Editing a minibinder against MntR

The site on MntR, a bacterial transcriptional regulator, posed a problem of mixed chemistry. Its largely helical surface placed the nonpolar Ala86, Met87, Ile90 and Pro126 among the charged Glu82, Glu83, Lys89 and Glu127. A binder had to cover the greasy parts without stripping water from charges it could not pair.

The target sequence was: MEDESINDSAYWREFEKNELTHSAAHYLMAIDSLREEFGYARVTDVAVKLEVSRGAASMSIAHLKKRGWVTEDPNRFLLLAEEGHAMAKIVEQNFRILSKFFTEILGSPKEIALSDACKMEHLISPETSQRLEKLIDLYDSDPKLAKALDKAQ

The starting binder, 88 residues long, was: MLGENYLPVAAVLQKQGGLARIIVQLRKKSELDPAERERGREKARKLIELVREEYREYPRVELIVVADGDVRSVSREEALEILRAAAQ

The two are predicted to dock like this:
Amino acid sequence: MEDESINDSAYWREFEKNELTHSAAHYLMAIDSLREEFGYARVTDVAVKLEVSRGAASMSIAHLKKRGWVTEDPNRFLLLAEEGHAMAKIVEQNFRILSKFFTEILGSPKEIALSDACKMEHLISPETSQRLEKLIDLYDSDPKLAKALDKAQ
Amino acid sequence: MLGENYLPVAAVLQKQGGLARIIVQLRKKSELDPAERERGREKARKLIELVREEYREYPRVELIVVADGDVRSVSREEALEILRAAAQ
């Protein structure tokens, strides 16, 4: 029981190796999305969703399992561990906020906005995205401000 | 208040340059069995110490709470309030 290390140093030993890369972010988001939509996530489903080979997906997922961010459910399907789930929610929120800012305030074409948001979601802090969301909320609630910003474009 | 009805179930520490980032996943107590609740209280106590330690060691600390799928950047005081309530 005590050697299970459930609440021991294992949770902290990987802290300096917990950098979130572009690739890791997309795998976590894909697994989260597949589980929410279908109730399961297979390696092949992730590969299809991310448009990568099954071998590439398998290797990347293996690294996430070693980090303790991905695990398996009883049926051997992919499951986000709690750490991986938290990281997925961070990048999903960043992506949503950036996408909305680019399209709604900046007026970027949707395809360009989504591509740029996808590139940036793992790079910004939640504090920055939260402040950006407050700006979006102000734009949505203040017609005078919205008109002024639309004219400046 | 999140701390009264939630317990930490995981934390991730990221360090880059002069920034330490502590990310805490919270779950509702109602979703946890008694053993999970006890582990959550112990995690809360350890996280209080971690928050204090990182503020002593780093010029910038970012505290992030994830609960019910929502992500919030919170102040040191708010994080400690949440964790102290959870540790009870």
């Amino acid at each position: 029981m005590e050697d299970e290390s459930i609440n021991d140093s294992a949770y902290w030993r990987e802290f300096e190796k917990n950098e979130l890369t572009h690739s890791a972010a997309h795998y976590l988001m894909a697994i989260d999305s597949l589980r929410e939509e279908f109730g399961y996530a297979r390696v092949t489903d992730v590969a299809v969703k991310l448009e990568v080979s099954r071998g590439a997906a398998s290797m990347s997922i293996a690294h996430l399992k070693k980090r303790g961010w991905v695990t398996e459910d009883p049926n051997r399907f992919l499951l986000l561990a709690e750490e991986g789930h938290a990281m997925a929610k961070i990048v999903e929120q960043n992506f949503r906020i950036l996408s909305k800012f680019f399209t709604e305030i900046l007026g970027s074409p949707k395809e360009i906005a989504l591509s740029d948001a996808c590139k940036m979601e793992h790079l910004i802090s939640p504090e920055t995205s939260q402040r950006l969301e407050k700006l979006i909320d102000l734009y949505d609630s203040d017609p005078k401000l919205a008109k002024a910003l639309d004219k400046a474009q | 208040m999140l701390g009264e009805n939630y317990l930490p179930v995981a934390a991730v520490l990221q360090k880059q340059g002069g920034l330490a980032r502590i990310i805490v996943q919270l779950r509702k107590k109602s979703e946890l069995d008694p053993a999970e609740r006890e582990r959550g209280r112990e995690k809360a106590r350890k996280l209080i110490e971690l928050v204090r330690e990182e503020y002593r060691e780093y010029p910038r600390v970012e505290l992030i709470v994830v609960a019910d799928g929502d992500v919030r950047s919170v102040s040191r005081e708010e994080a400690l309030e949440i964790l102290r309530a959870a540790a009870q």

All structures and binding effects described here were computed, not measured. The binder met the target mainly with four strands. Its Ile23, Ile64, Val66 and Val71 covered the nonpolar patch, while its Gln25 and Arg27 reached the target's His85 and Glu82. Each variant was made from the best design so far and compared with it.

Val12→Ile, in the binder's first strand, was flagged as a predicted affinity gain. Valine had packed against the target's Asn18, Glu83 and Met87, and isoleucine kept only Glu83 and Met87. Its extra carbon may have fitted well beside the methionine, though no new contact explained the gain. Ile12 was carried forward.

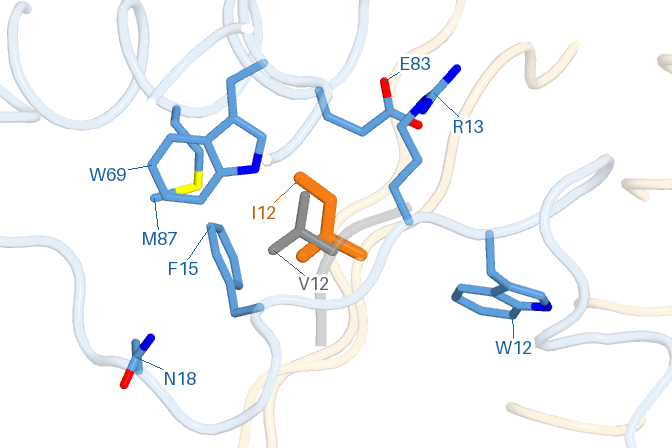
Val12→Ile near the target's Asn18, Glu83 and Met87, with the old side chain gray, the new one orange and target residues blue. The close-ups each come from a single predicted structure, whose polar contacts are dashed; the discussion ignores those that don't recur across predictions.

For Leu50→Gln, in the binder's first helix, the predicted binding verdict was neutral. Leucine had no steady target contact in the best design so far, whereas glutamine rested against the target's Trp12. That peripheral contact apparently added little, and Leu50 stayed.

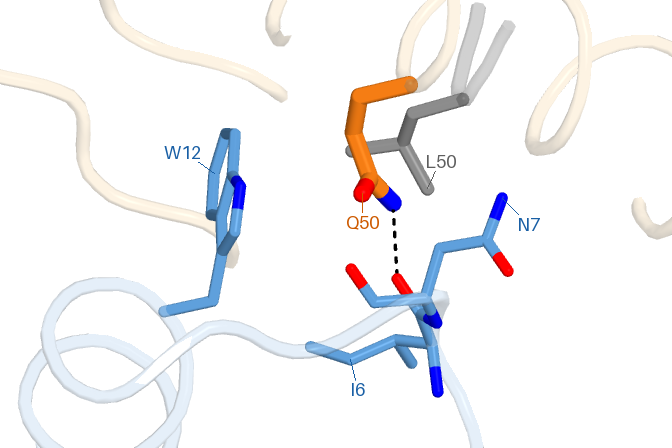
Leu50→Gln with the target's Ile6, Asn7 and Trp12.

Val9→Thr, in the first strand, was predicted to reduce affinity. Valine had packed on the target's Glu82. Threonine, similar in shape, kept that packing and added a hydrogen bond, but the binder shifted on the target. A new hydrogen bond must repay the cost of taking both partners out of water, and this one may not have. Val9 was retained.

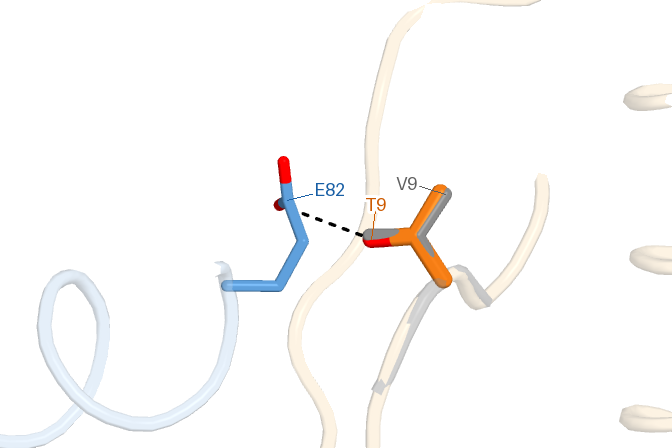
Val9→Thr beside the target's Glu82, with the old binder laid onto the new pose.

A variant combining Gln14→Ile in the first strand, Lys43→Phe in the first helix and Glu62→Thr in the third strand would be expected to bind far more weakly. Gln14 had only grazed the target's Phe15 and Leu20, and Lys43 had no steady contact, but Glu62 had hydrogen-bonded to the target's Ser125 and the backbone of Glu127. The variant could not be placed on the target with confidence. Losing those bonds was a plausible cause, although no edit could be singled out, and none was kept.

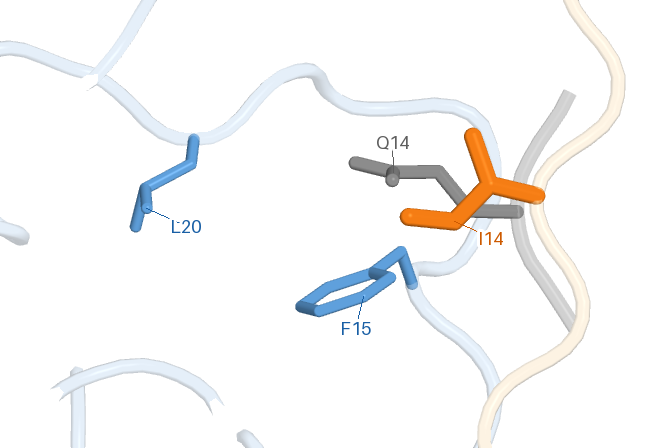
Gln14→Ile near the target's Phe15 and Leu20, with the variant laid onto the earlier design's pose.

Grafting Ser73→Val onto the fourth strand left the predicted grip about the same. Serine had hydrogen-bonded to the target's Glu127 and, through a backbone bond, to Gln130. Valine instead packed on Pro126 and Gln130. Elsewhere, the binder's Glu62 lost its bond to Ser125, and its Val71 lost a backbone bond to Gln93 and its packing on Pro126. The new packing seemed roughly to offset these losses, and Ser73 stayed.

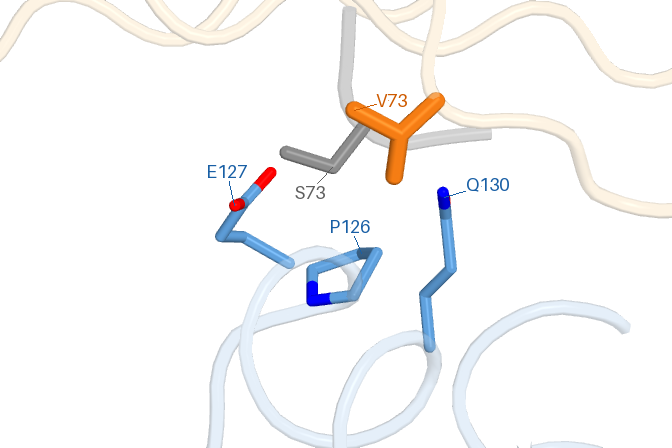
Ser73→Val with the target's Pro126, Glu127 and Gln130.

Ala11→His in the first strand, Gly69→Asp in a loop and Ser73→Val were together flagged as a predicted gain. Alanine had no steady contact, and histidine only brushed the target's Glu83. Glycine had scarcely reached the target's Lys89, whereas aspartate packed against it, formed a salt bridge with it and hydrogen-bonded to His85. Val73 again traded serine's hydrogen bonds for packing on Pro126 and Gln130. The pose shifted, and the binder's Glu62 and Val71 let go of Ser125 and Pro126, respectively.

An acid suited the nearby lysine and histidine, making Asp69 an attractive explanation, especially as Val73 alone had been neutral. It was never tested by itself, however, so the credit belonged to the set. All three edits were carried forward.

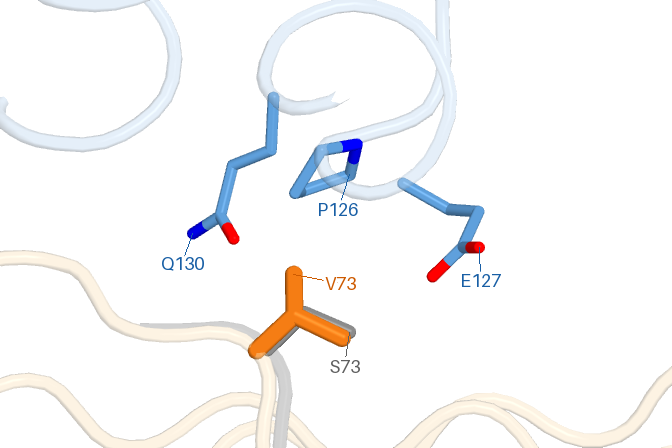
Ser73→Val with the target's Pro126, Glu127 and Gln130, with the old binder laid onto the new pose.

For Ala10→Asn, Ile64→Phe and Val73→Glu, in the first, third and fourth strands, the predicted verdict was strongly unfavorable. Ala10 had packed on the target's Glu82 and Glu83, Ile64 on Ile90 and Pro126, and Val73 on Pro126 and Gln130. No reliable arrangement emerged for the variant. Larger side chains might have crowded these spots, or the new acid might have repelled the target's Glu127. The causes could not be separated, and all three edits were dropped.

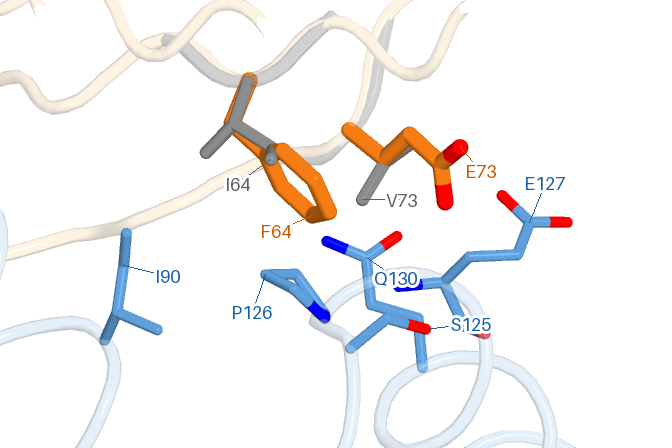
Val73→Glu and Ile64→Phe near the target's Ile90, Pro126, Glu127 and Gln130, with the variant laid onto the earlier design's pose.

Gln16→Phe in the first strand, Gly17→Ile in the following loop and Glu62→Arg were together predicted to cut affinity sharply. Gln16 had packed on the target's Phe15 and Gly17 had grazed Tyr11, but neither replacement held a steady contact. Arginine removed the like-charge pairing with the target's Glu127, yet it merely packed there, with no salt bridge and without glutamate's bond to the backbone. The binder's Asp69 also lost its packing on Lys89. Complementary charge was apparently not enough in this combination, which was set aside.

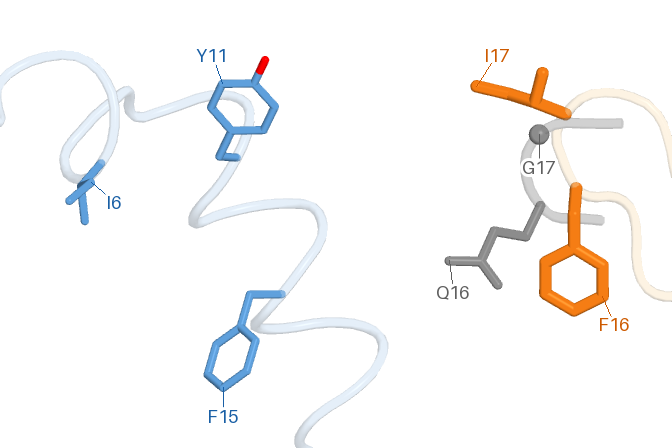
Gln16→Phe and Gly17→Ile with the target's Ile6, Tyr11 and Phe15.

One would expect the Gln14→Asn variant to bind more weakly. In the best design so far, this first-strand glutamine hydrogen-bonded to the backbone of the target's Asn18, while asparagine only skimmed Glu19. The same amide on a stalk one carbon shorter probably could not reach, and Gln14 stayed.

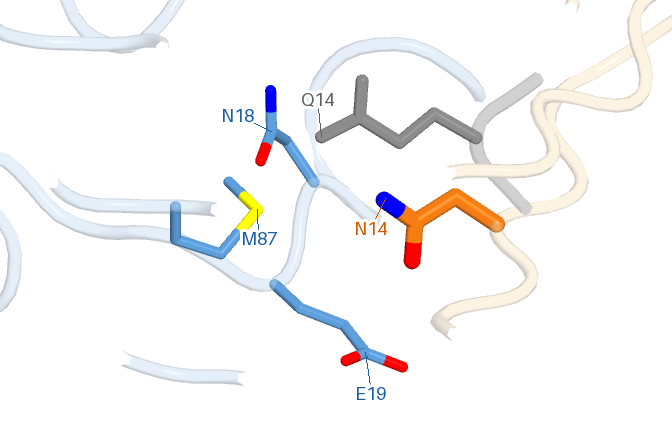
Gln14→Asn with the target's Asn18, Glu19 and Met87.

Introducing Arg27→Pro in the second strand loosened the modelled grip. Arginine had both packed on the target's Glu82 and formed a salt bridge with it, and proline made no steady contact. The binder's Gln25 gained a hydrogen bond to Glu82 and its Val66 gained packing on Ile90, which seemingly did not make up the loss. Proline also lacks the backbone NH used in strand pairing. The edit was dropped.

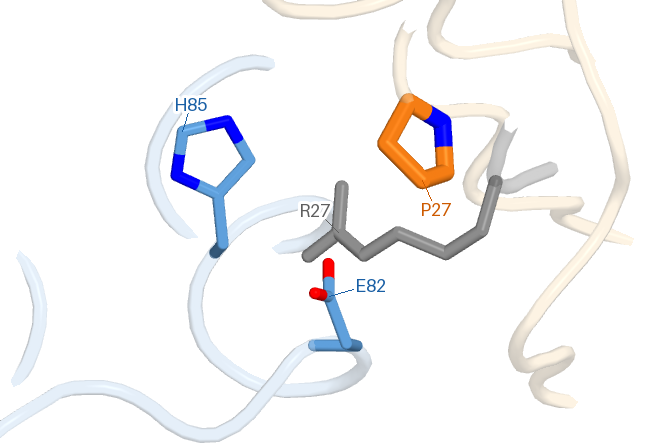
Arg27→Pro with the target's Glu82 and His85.

Gly17→Glu was flagged as making little difference to predicted affinity. Both residues only grazed the target's Tyr11 from their loop, so the added charge probably remained in water. Gly17 was retained.

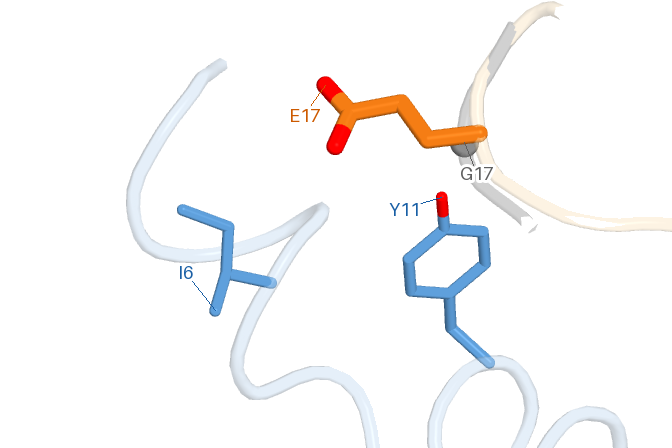
Gly17→Glu with the target's Ile6 and Tyr11.

For Arg27→Lys, the computed verdict was unfavorable. Lysine preserved the salt bridge to the target's Glu82 but not the packing. Arginine's longer reach and flat guanidinium group may have engaged the carboxylate better than lysine's compact amine, suggesting that charge alone did not suffice. Arg27 stayed.

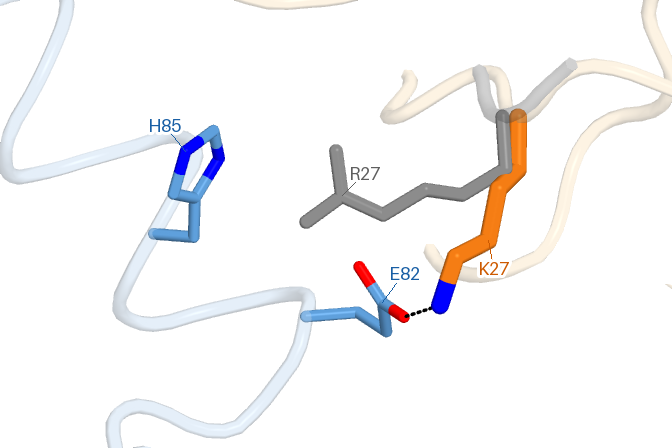
Arg27→Lys with the target's Glu82 and His85.

Arg27→Tyr was predicted to reduce affinity greatly. Tyrosine did the converse of lysine, keeping the packing on the target's Glu82 and losing the salt bridge. Since even proline had fared less badly, the missing bridge was unlikely to be the whole story, and covering the acid with a bulky, uncharged ring may have added a cost. The edit was not kept.

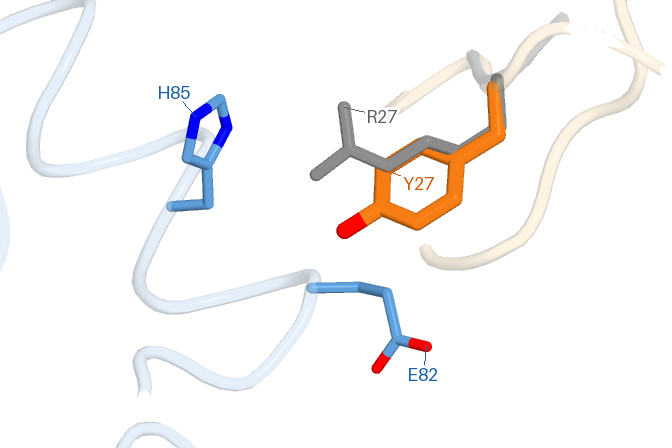
Arg27→Tyr with the target's Glu82 and His85.

The Glu62→Tyr variant would be expected to bind far more weakly. Tyrosine packed on the target's Glu127 but gave up the hydrogen bond to its backbone. The binder's Arg21 gained a salt bridge to Glu127, while its Ile64 lost packing on Ile90 and its Asp69 lost packing on Lys89. This single edit suggested that glutamate's backbone bond helped seat the strands and was worth the nearby like charge. Glu62 stayed.

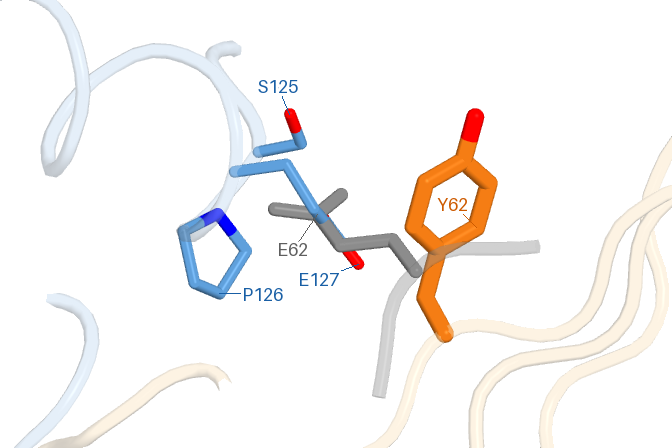
Glu62→Tyr with the target's Ser125, Pro126 and Glu127.

Grafting on Leu13→Tyr in the first strand, Gly17→Phe and Arg27→Gln greatly loosened the predicted grip. Neither residue at position 13 held a steady contact, and Phe17 packed on the target's Tyr11, which glycine had only brushed. Gln27 hardly reached Glu82, and the salt bridge was gone. That loss fitted the earlier results at position 27, though the other edits could have contributed. None was carried forward.

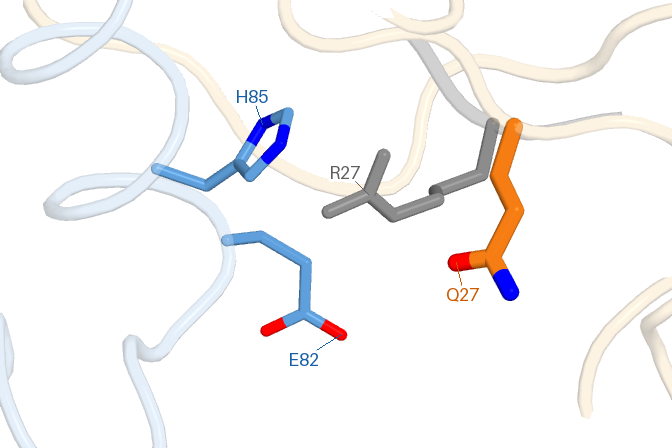
Arg27→Gln with the target's Glu82 and His85.

Ile12→Val, which restored the starting residue, was flagged as a predicted affinity gain. Isoleucine had by now been packing on the target's Trp69, Glu83 and Met87, and valine kept the last two. The binder's Ile23 gained packing on Met87, while its Arg27 lost packing on Glu82 but kept the salt bridge. The smaller residue may have let the strands settle closer to Met87. Because the opposite edit had helped earlier, the preference seemed to depend on the intervening edits and shift in pose. Val12 was carried forward.

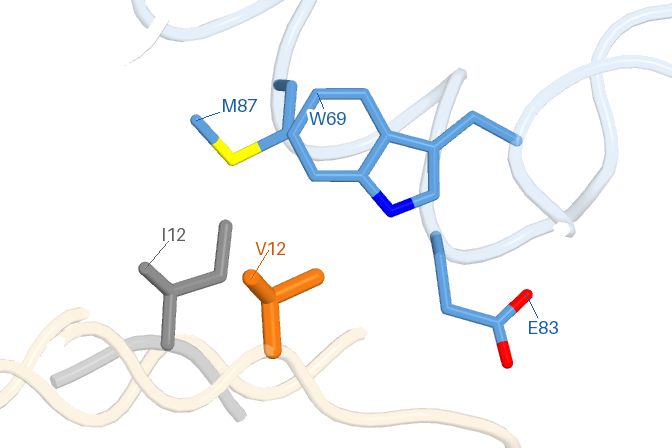
Ile12→Val with the target's Trp69, Glu83 and Met87.

For Arg27→Tyr, Glu62→Ala and Val73→Thr together, the predicted verdict was strongly unfavorable. Arg27 had supplied the salt bridge to the target's Glu82, Glu62 the bond to the Glu127 backbone, and Val73 packing on Pro126 and Gln130 plus a backbone bond to Gln130. The variant had no dependable placement. Tyr27 had already been very costly alone, so little could be concluded about the other two edits, and all were dropped.

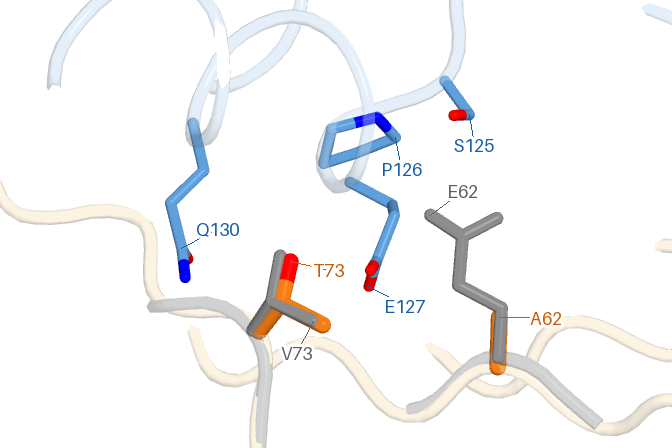
Val73→Thr and Glu62→Ala near the target's Ser125, Pro126, Glu127 and Gln130, with the variant laid onto the earlier design's pose.

Gln25→Phe, in the second strand, was predicted to lower affinity severely. Glutamine had packed on the target's Glu82 and hydrogen-bonded to His85, and with phenylalanine no complex could be modelled confidently. The ring could not make that hydrogen bond and may have been too bulky for the space. Gln25 stayed.

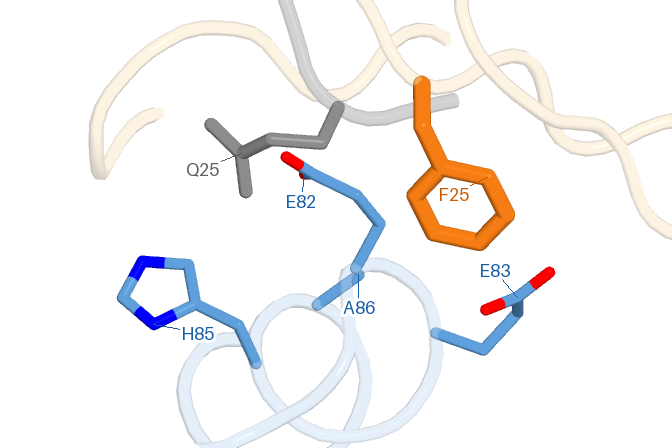
Gln25→Phe near the target's Glu82, Glu83, His85 and Ala86, with the variant laid onto the earlier design's pose.

The best design overall was the one that restored Val12. It differed from the start by Ala11→His, Gly69→Asp and Ser73→Val, had a confidently modelled interface, and was predicted to bind far better than the starting design.

Its sequence was: MLGENYLPVAHVLQKQGGLARIIVQLRKKSELDPAERERGREKARKLIELVREEYREYPRVELIVVADDDVRVVSREEALEILRAAAQ

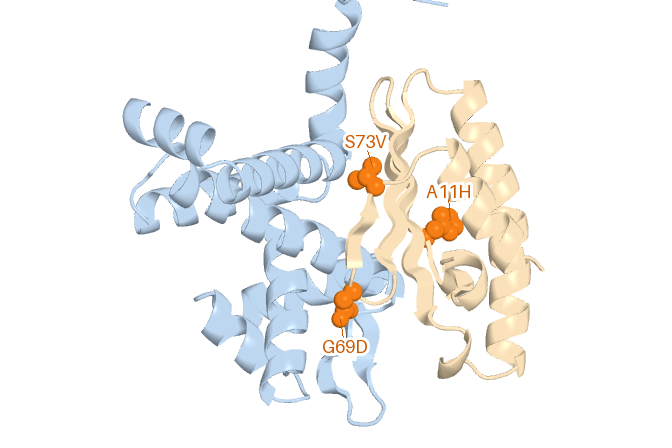
The final complex, with the target pale blue, the binder pale orange and the side chains that differ from the start as orange spheres.

The predictions favored a binder with an aliphatic center and well-matched polar edges. Its Val12, Ile23, Ile64, Val66, Val71 and Val73 covered the target's Ala86, Met87, Ile90 and Pro126, although several of these were never varied alone, and the preferred size at position 12 depended on context. At one edge, the predictions favored Arg27 for the salt bridge to the target's Glu82, Val9 packed against that same acid, and Gln25 bonded to His85. Asp69, facing the target's His85 and Lys89, belonged to the favored combination. At the other edge, they favored Glu62 for its bond to the backbone of the target's Glu127. They also preferred glutamine to the shorter asparagine at binder position 14, while the single edits at 17 and 50 made little difference.

The predictions argued against aromatic rings at binder positions 25, 27 and 62, and against assuming that lysine could stand in for arginine. An added contact was no guarantee of a predicted gain, particularly when it came at the expense of the polar bonds and packing already in place.